# A minibinder against a Gluconobacter cobalamin biosynthesis protein

The surface this binder covered was an exposed β-strand, the helix beside it and the adjoining loops. It belongs to a cobalamin biosynthesis protein from Gluconobacter wancherniae, of which the sequence here may be one domain. All structures and binding effects below were computed, not measured in a laboratory.

Target: MIIAGIGCRPDAAAEAVVRLVRLSTGVAGQKLDAIAVPYFRYPNAMLALASKQLGVEIICISANALAARQAECPTRSELALRKTGYASVAEGCALAGAGTNSVLVLHRQDGDGVTCALAKCATDEGKKS

Starting binder: QHIDVSKMSPEERKELLELMEKVLRFINGDFEDDSPVMRIPFKAIDFYEFIASLDEKEIEELVKKLQ

The predicted pose of the binder on its target:
């Protein structure tokens, strides 16, 4: 299961979200299953429109779930931290949306006021060395 | 935007009330204890946006109509 985590301004364009998500899934060679959005950005008509154009469901990420994954996120933004309280919104949402043991498959991408990262559910195989 | 309750069965009203309660908990930041995320099914997106557009008075009126 592949989850696209979304960071955006509240006034970002739906087509900017759709374009960046499609570029990101194309780069990663992955089929999208859902977009994951932070609790402070949904409900939002732009994100609802983007979800409908992508043909996927929305996963809304709670404050606690987003905070819990911040230390694992490789990309940090000082501006995002000041504006939202989270340095890594897209990556945090992707990881949280894909589950507690999820991993990033694409680090944060940026375009037109939108950020996107991709995560997948962890495999249920044993420990890795 | 307006829901016509007069054409709804009692079962449909109950289902809509249950969905409204889930949406209202989400809007108020009240996620379920064992679920750090809330999944919004593709076919429910328009309903979430509609409920989010209502003020408290409008919500109270809609709940009253569905009861």
């Amino acid at each position: 299961m592949i989850i696209a985590g979304i960071g955006c301004r509240p006034d970002a364009a739906a087509e900017a979200v759709v374009r960046l998500v499609r570029l990101s899934t194309g780069v990663a060679g992955q089929k999208l299953d859902a977009i994951a959005v932070p609790y402070f950005r949904y409900p939002n008509a732009m994100l609802a429109l983007a979800s409908k154009q992508l043909g996927v469901e929305i996963i809304c990420i709670s404050a606690n779930a987003l905070a819990a994954r911040q230390a694992e996120c490789p990309t940090r933004s000082e501006l995002a931290l000041r504006k939202t309280g989270y340095a890594s919104v897209a990556e945090g949402c992707a990881l949280a949306g894909a589950g507690t043991n999820s991993v990033l498959v694409l680090h944060r991408q940026d375009g037109d006021g939108v950020t996107c990262a991709l995560a997948k559910c962890a495999t249920d195989e044993g420990k890795k060395s | 935007q307006h829901i016509d309750v007069s054409k709804m069965s009692p079962e449909e009203r109950k289902e809509l009330l249950e969905l409204m309660e889930k949406v209202l908990r989400f809007i108020n930041g009240d996620f379920e204890d064992d679920s750090p995320v809330m999944r919004i099914p593709f076919k429910a997106i328009d309903f979430y946006e509609f409920i989010a557009s209502l003020d408290e008075k409008e919500i109270e009126e809609l709940v009253k109509k569905l009861q």

In the starting model, the binder's strand, V37 to I40, paired with the target's strand, E57 to I61. The binder's first helix and a loop brought F26 and F31 against target C60, while its second helix lay along the target helix bearing A48 and K52. Each mutant was compared with the parent, the best design up to that point.

## F26I

After F26I, predicted affinity was lower. Binder F26 had rested on target Y42 and C60, and the mutant could not be placed reliably. A shorter, branched isoleucine probably filled that space less well than a flat ring.

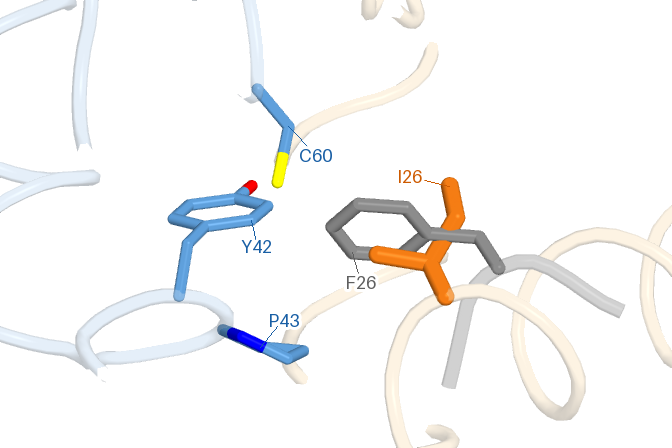
F26I near target Y42, P43 and C60, with the old side chain gray, the new one orange and target residues blue. Here and below, any dashes link polar atoms that lie close in one sampled model; the text follows the consensus of the predictions, so the two can differ.

## R39D+D46M

R39D+D46M was predicted to be unfavorable. Binder R39 had formed a salt bridge with target E57 and lain against I59, while binder D46 paired with target K52. No dependable pose emerged. Aspartate would face a like charge and methionine cannot form a salt bridge, so either could have been responsible.

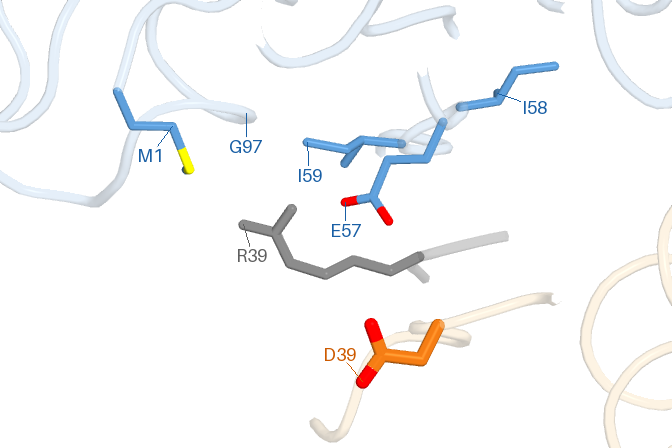
R39D laid onto the parent's pose, with target E57, I58 and I59.

## F31L+I40L

In this binder, F31L+I40L reduced predicted binding. Binder F31 had covered target C60, I61 and S62, and binder I40 had touched Y42 and I58 while pairing with the I58 backbone. The mutant's position was uncertain. Both substitutions kept hydrophobic character, suggesting that shape mattered at one or both sites.

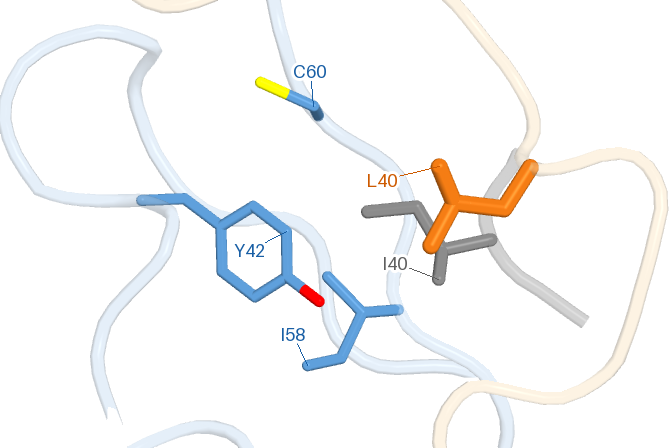
I40L beside target Y42, I58 and C60.

## S35A+K57E

After S35A+K57E, predicted affinity was much higher, and this mutant became the parent. Neither binder position touched the target steadily, before or after. Elsewhere, binder F26 gained contact with target I61 and S62, and binder I27 with target Y42. The effect may have been indirect, through the binder's conformation or charge, but neither substitution could be credited individually.

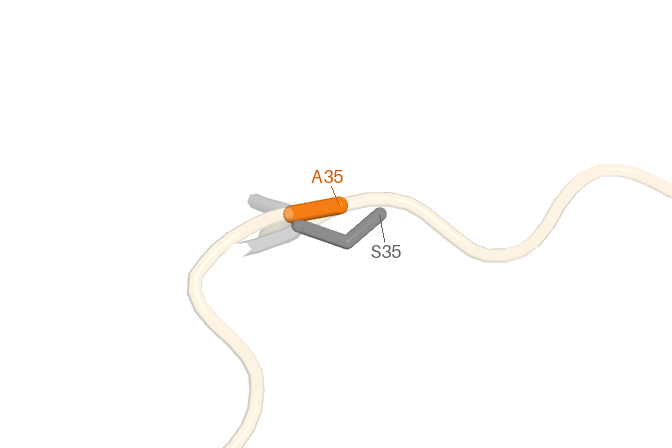
S35A, with no target residue close enough to draw.

## V37G+E57K

V37G+E57K was strongly unfavorable in the prediction. Binder V37 had sat against target I59 and I61, whereas binder E57 had no steady partner, and the mutant found no reliable pose. Glycine removes a hydrophobic side chain and loosens a strand, but restoring the original lysine may also have cost something.

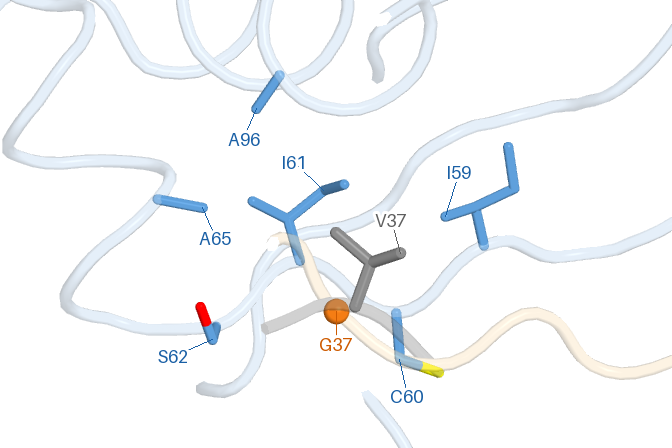
V37G near target I59, C60, I61 and S62.

## M38F+I45E

M38F+I45E sharply reduced modelled binding. Binder M38 had both contacted target C60 and hydrogen-bonded to its backbone, and binder I45 had leaned on target K52. The new contacts could not be established. A rigid ring may have fitted poorly at 38, or a charge may have been costly where isoleucine had packed, even with a lysine nearby.

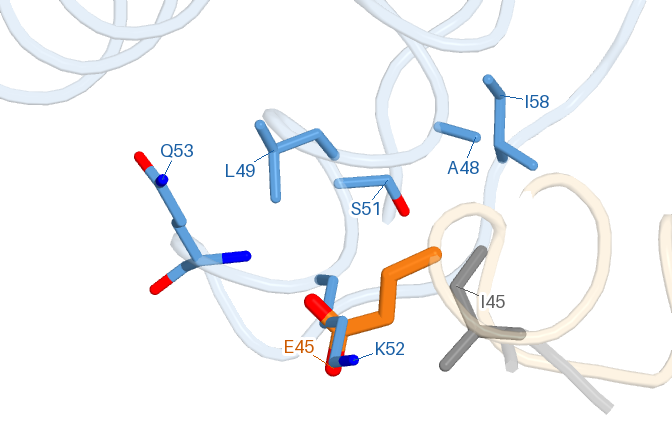
I45E laid onto the parent's pose, with target A48, S51, K52 and I58.

## V37H

After V37H, predicted affinity was much lower, and the model no longer settled on a pose. This time the loss belonged to binder position 37 alone. Valine favors strands and had met target I59 and I61 with a compact nonpolar surface, which plausibly neither polar histidine nor glycine could supply.

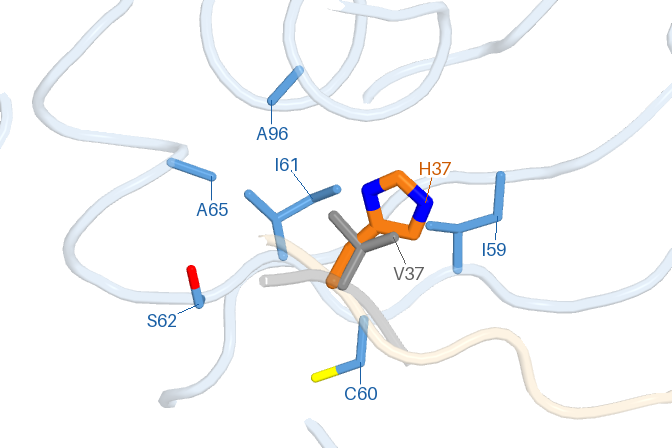
V37H near target I59, C60, I61 and S62.

## F26Y+M38N

The prediction for F26Y+M38N was strongly unfavorable. In this parent, binder F26 touched target Y39, C60, I61 and S62, and binder M38 also lay against C60. The mutant had no trustworthy placement. Both substitutions brought polar groups into closely packed surroundings, a possible cost that could not be divided between them.

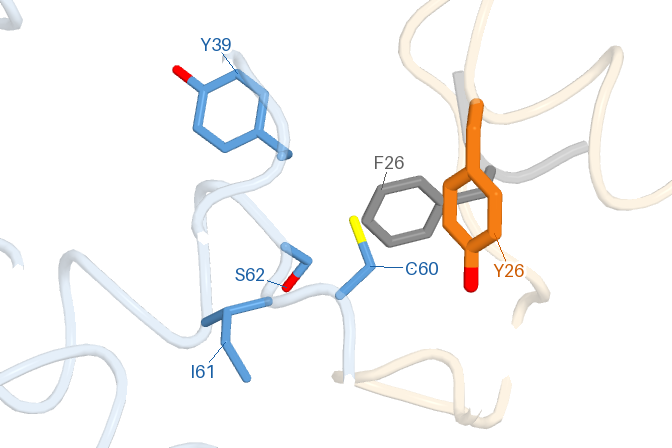
F26Y among target Y39, C60, I61 and S62.

## M38V+I40V

In this binder, M38V+I40V greatly reduced predicted binding. The valines kept the backbone hydrogen bonds to target C60 and I58, respectively, but lost the side-chain packing on those residues. Contacts around target Y42 also shifted: binder F26 and Y48 gained it, while I27, I51 and L54 lost it. Strand pairing alone was apparently not enough.

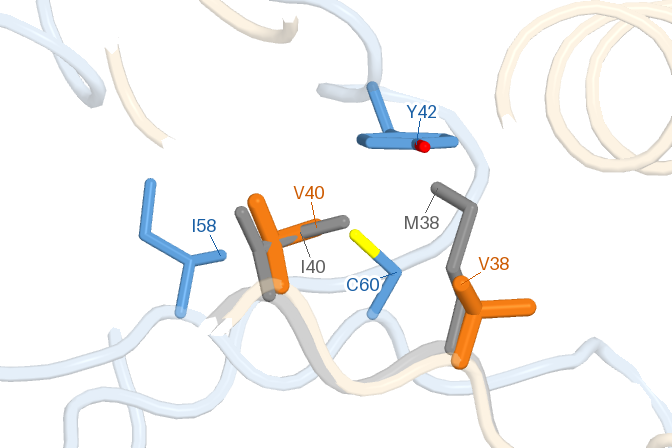
M38V+I40V against target Y42, I58 and C60.

## L54V

After L54V, predicted affinity was lower. The backbone of binder L54, in a loop, had hydrogen-bonded to target Y42, whereas valine made no steady contact. Since that bond used the main chain, the β-branched side chain may have acted by altering the loop's conformation.

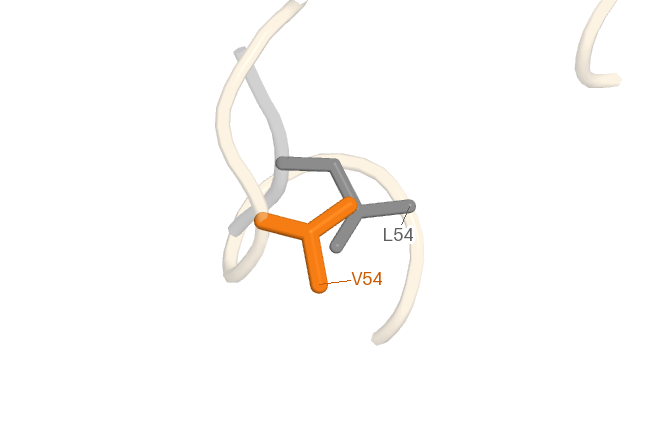
L54V, with no target residue close enough to draw.

## P36W

P36W proved strongly unfavorable in the model. Binder P36 had nestled against target S62 and made backbone hydrogen bonds with it, just ahead of the paired strand. With tryptophan, the pose became uncertain. Losing proline's backbone restraint, adding so much bulk, or both could explain this.

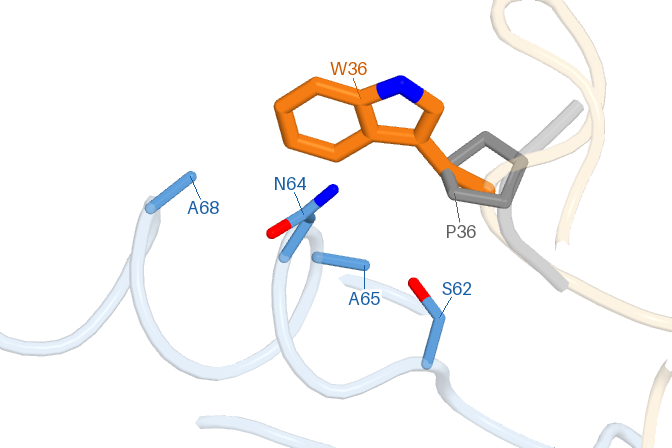
P36W near target S62, N64, A65 and A68.

## E49Y

In this binder, E49Y boosted predicted binding, and it was carried forward alongside S35A+K57E. Binder E49 had touched target A48 and L49 and formed a salt bridge with K52. Tyrosine gave up that bridge and lay over target A45 and A48, whose small side chains probably left room for a ring. Binder F26 also moved from target Y39, I61 and S62 toward I58 and I59, and binder I27 reached target N44, so the gain may not have been purely local.

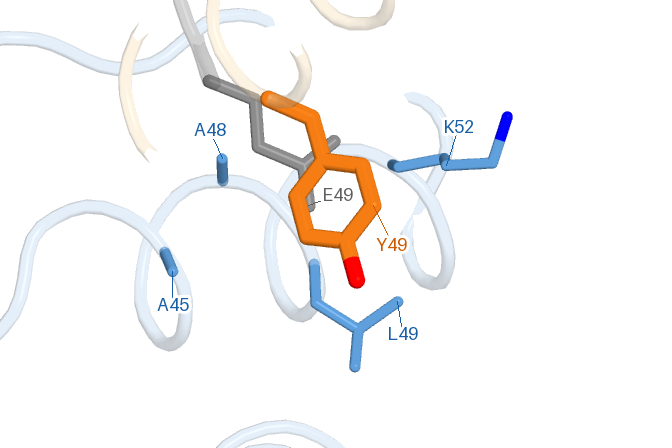
E49Y beside target A45, A48, L49 and K52.

## M38I+F42V

After M38I+F42V, predicted affinity was far below that of the new parent. Binder M38 had paired with the target C60 backbone, and binder F42 had covered target K52, G55 and V56 at the helix end. No reliable pose remained. Valine would cover less of that patch, though this mutant could not separate the two substitutions.

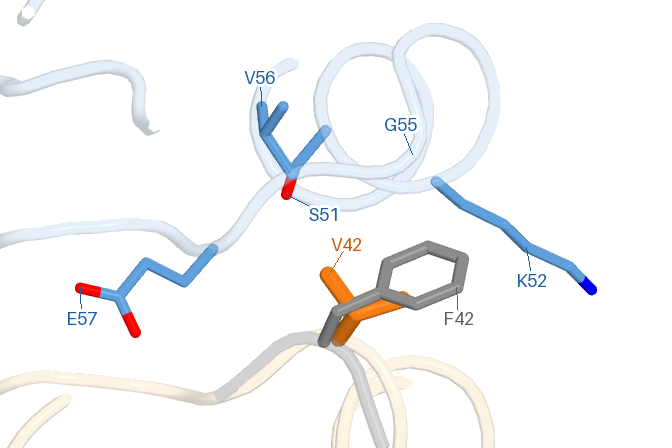
F42V near target K52, G55 and V56.

## K22N+F26I

K22N+F26I was computed to be strongly unfavorable. Binder position 22 had no steady target contact with either side chain. F26 had spanned target I58, I59 and C60, whereas isoleucine touched Y42 and C60. Among other rearrangements, binder I27 and Y48 lost their contacts with target N44. This fitted the earlier F26I result, but did not assign the whole loss to that substitution.

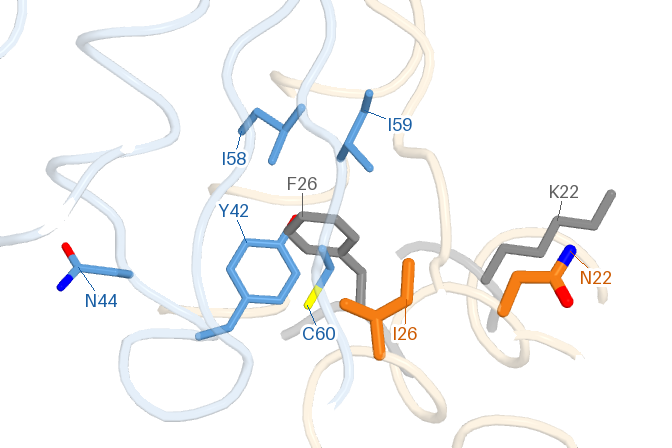
K22N+F26I, with target Y42, N44, I58, I59 and C60.

## M38I

M38I alone greatly reduced predicted binding. The backbone hydrogen bond to target C60 survived, and the only contact lost was between binder I45 and target S51, which hardly explained so large a drop. Methionine's flexible, unbranched chain may have fitted in a way that isoleucine, valine, asparagine and phenylalanine could not.

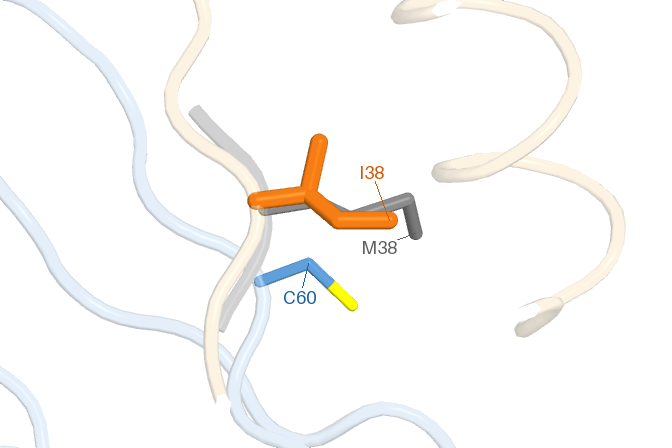
M38I beside target C60.

## K22N

After K22N alone, predicted affinity was much lower. Neither lysine nor asparagine at this binder position touched the target steadily, so contacts offered no explanation. Asparagine is a poorer helix former and may have unsettled the helix carrying F26 and I27, or the lost charge may have mattered.

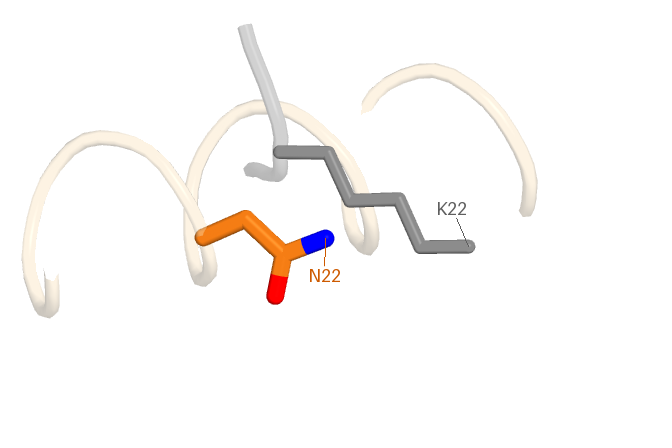
K22N, with no target residue close enough to draw.

## What this target wants from a binder

The best design was S35A+K57E+E49Y, with a confidently modelled interface and much better predicted binding than the start.

Final binder: QHIDVSKMSPEERKELLELMEKVLRFINGDFEDDAPVMRIPFKAIDFYYFIASLDEEEIEELVKKLQ

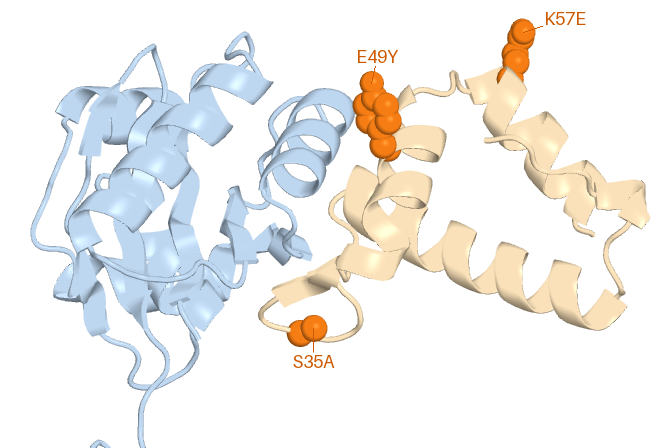
The whole final complex, with the target pale blue, the binder pale orange and side chains that differ from the start as orange spheres.

The predictions favored a binder strand paired with the target's, with binder M38 and I40 bonded to the backbones of target C60 and I58, and binder P36 meeting target S62. Side chains mattered too: proline at 36, compact nonpolar valine at 37 against target I59, and methionine at 38 each beat a single replacement.

Around that strand, the models favored aromatic rings, notably binder F26 over target I58 to C60 and binder Y49 over target A45 and A48. The best design also kept F31, I40, F42 and I45 for packing, and salt bridges from binder R39 to target E57 and from binder D46 to target K52, although these were changed only in pairs. Binder I27 and Y48 engaged target N44 but were never varied.

The predictions argued against trading the ring at 26 for isoleucine, putting bulk or polarity at 36 and 37, and introducing β-branching at 38 or 54. They also cautioned against treating residues outside the interface as free to change: lysine was preferred over asparagine at binder position 22, and A35 with E57 was favored as a pair, though none of them steadily touched the target.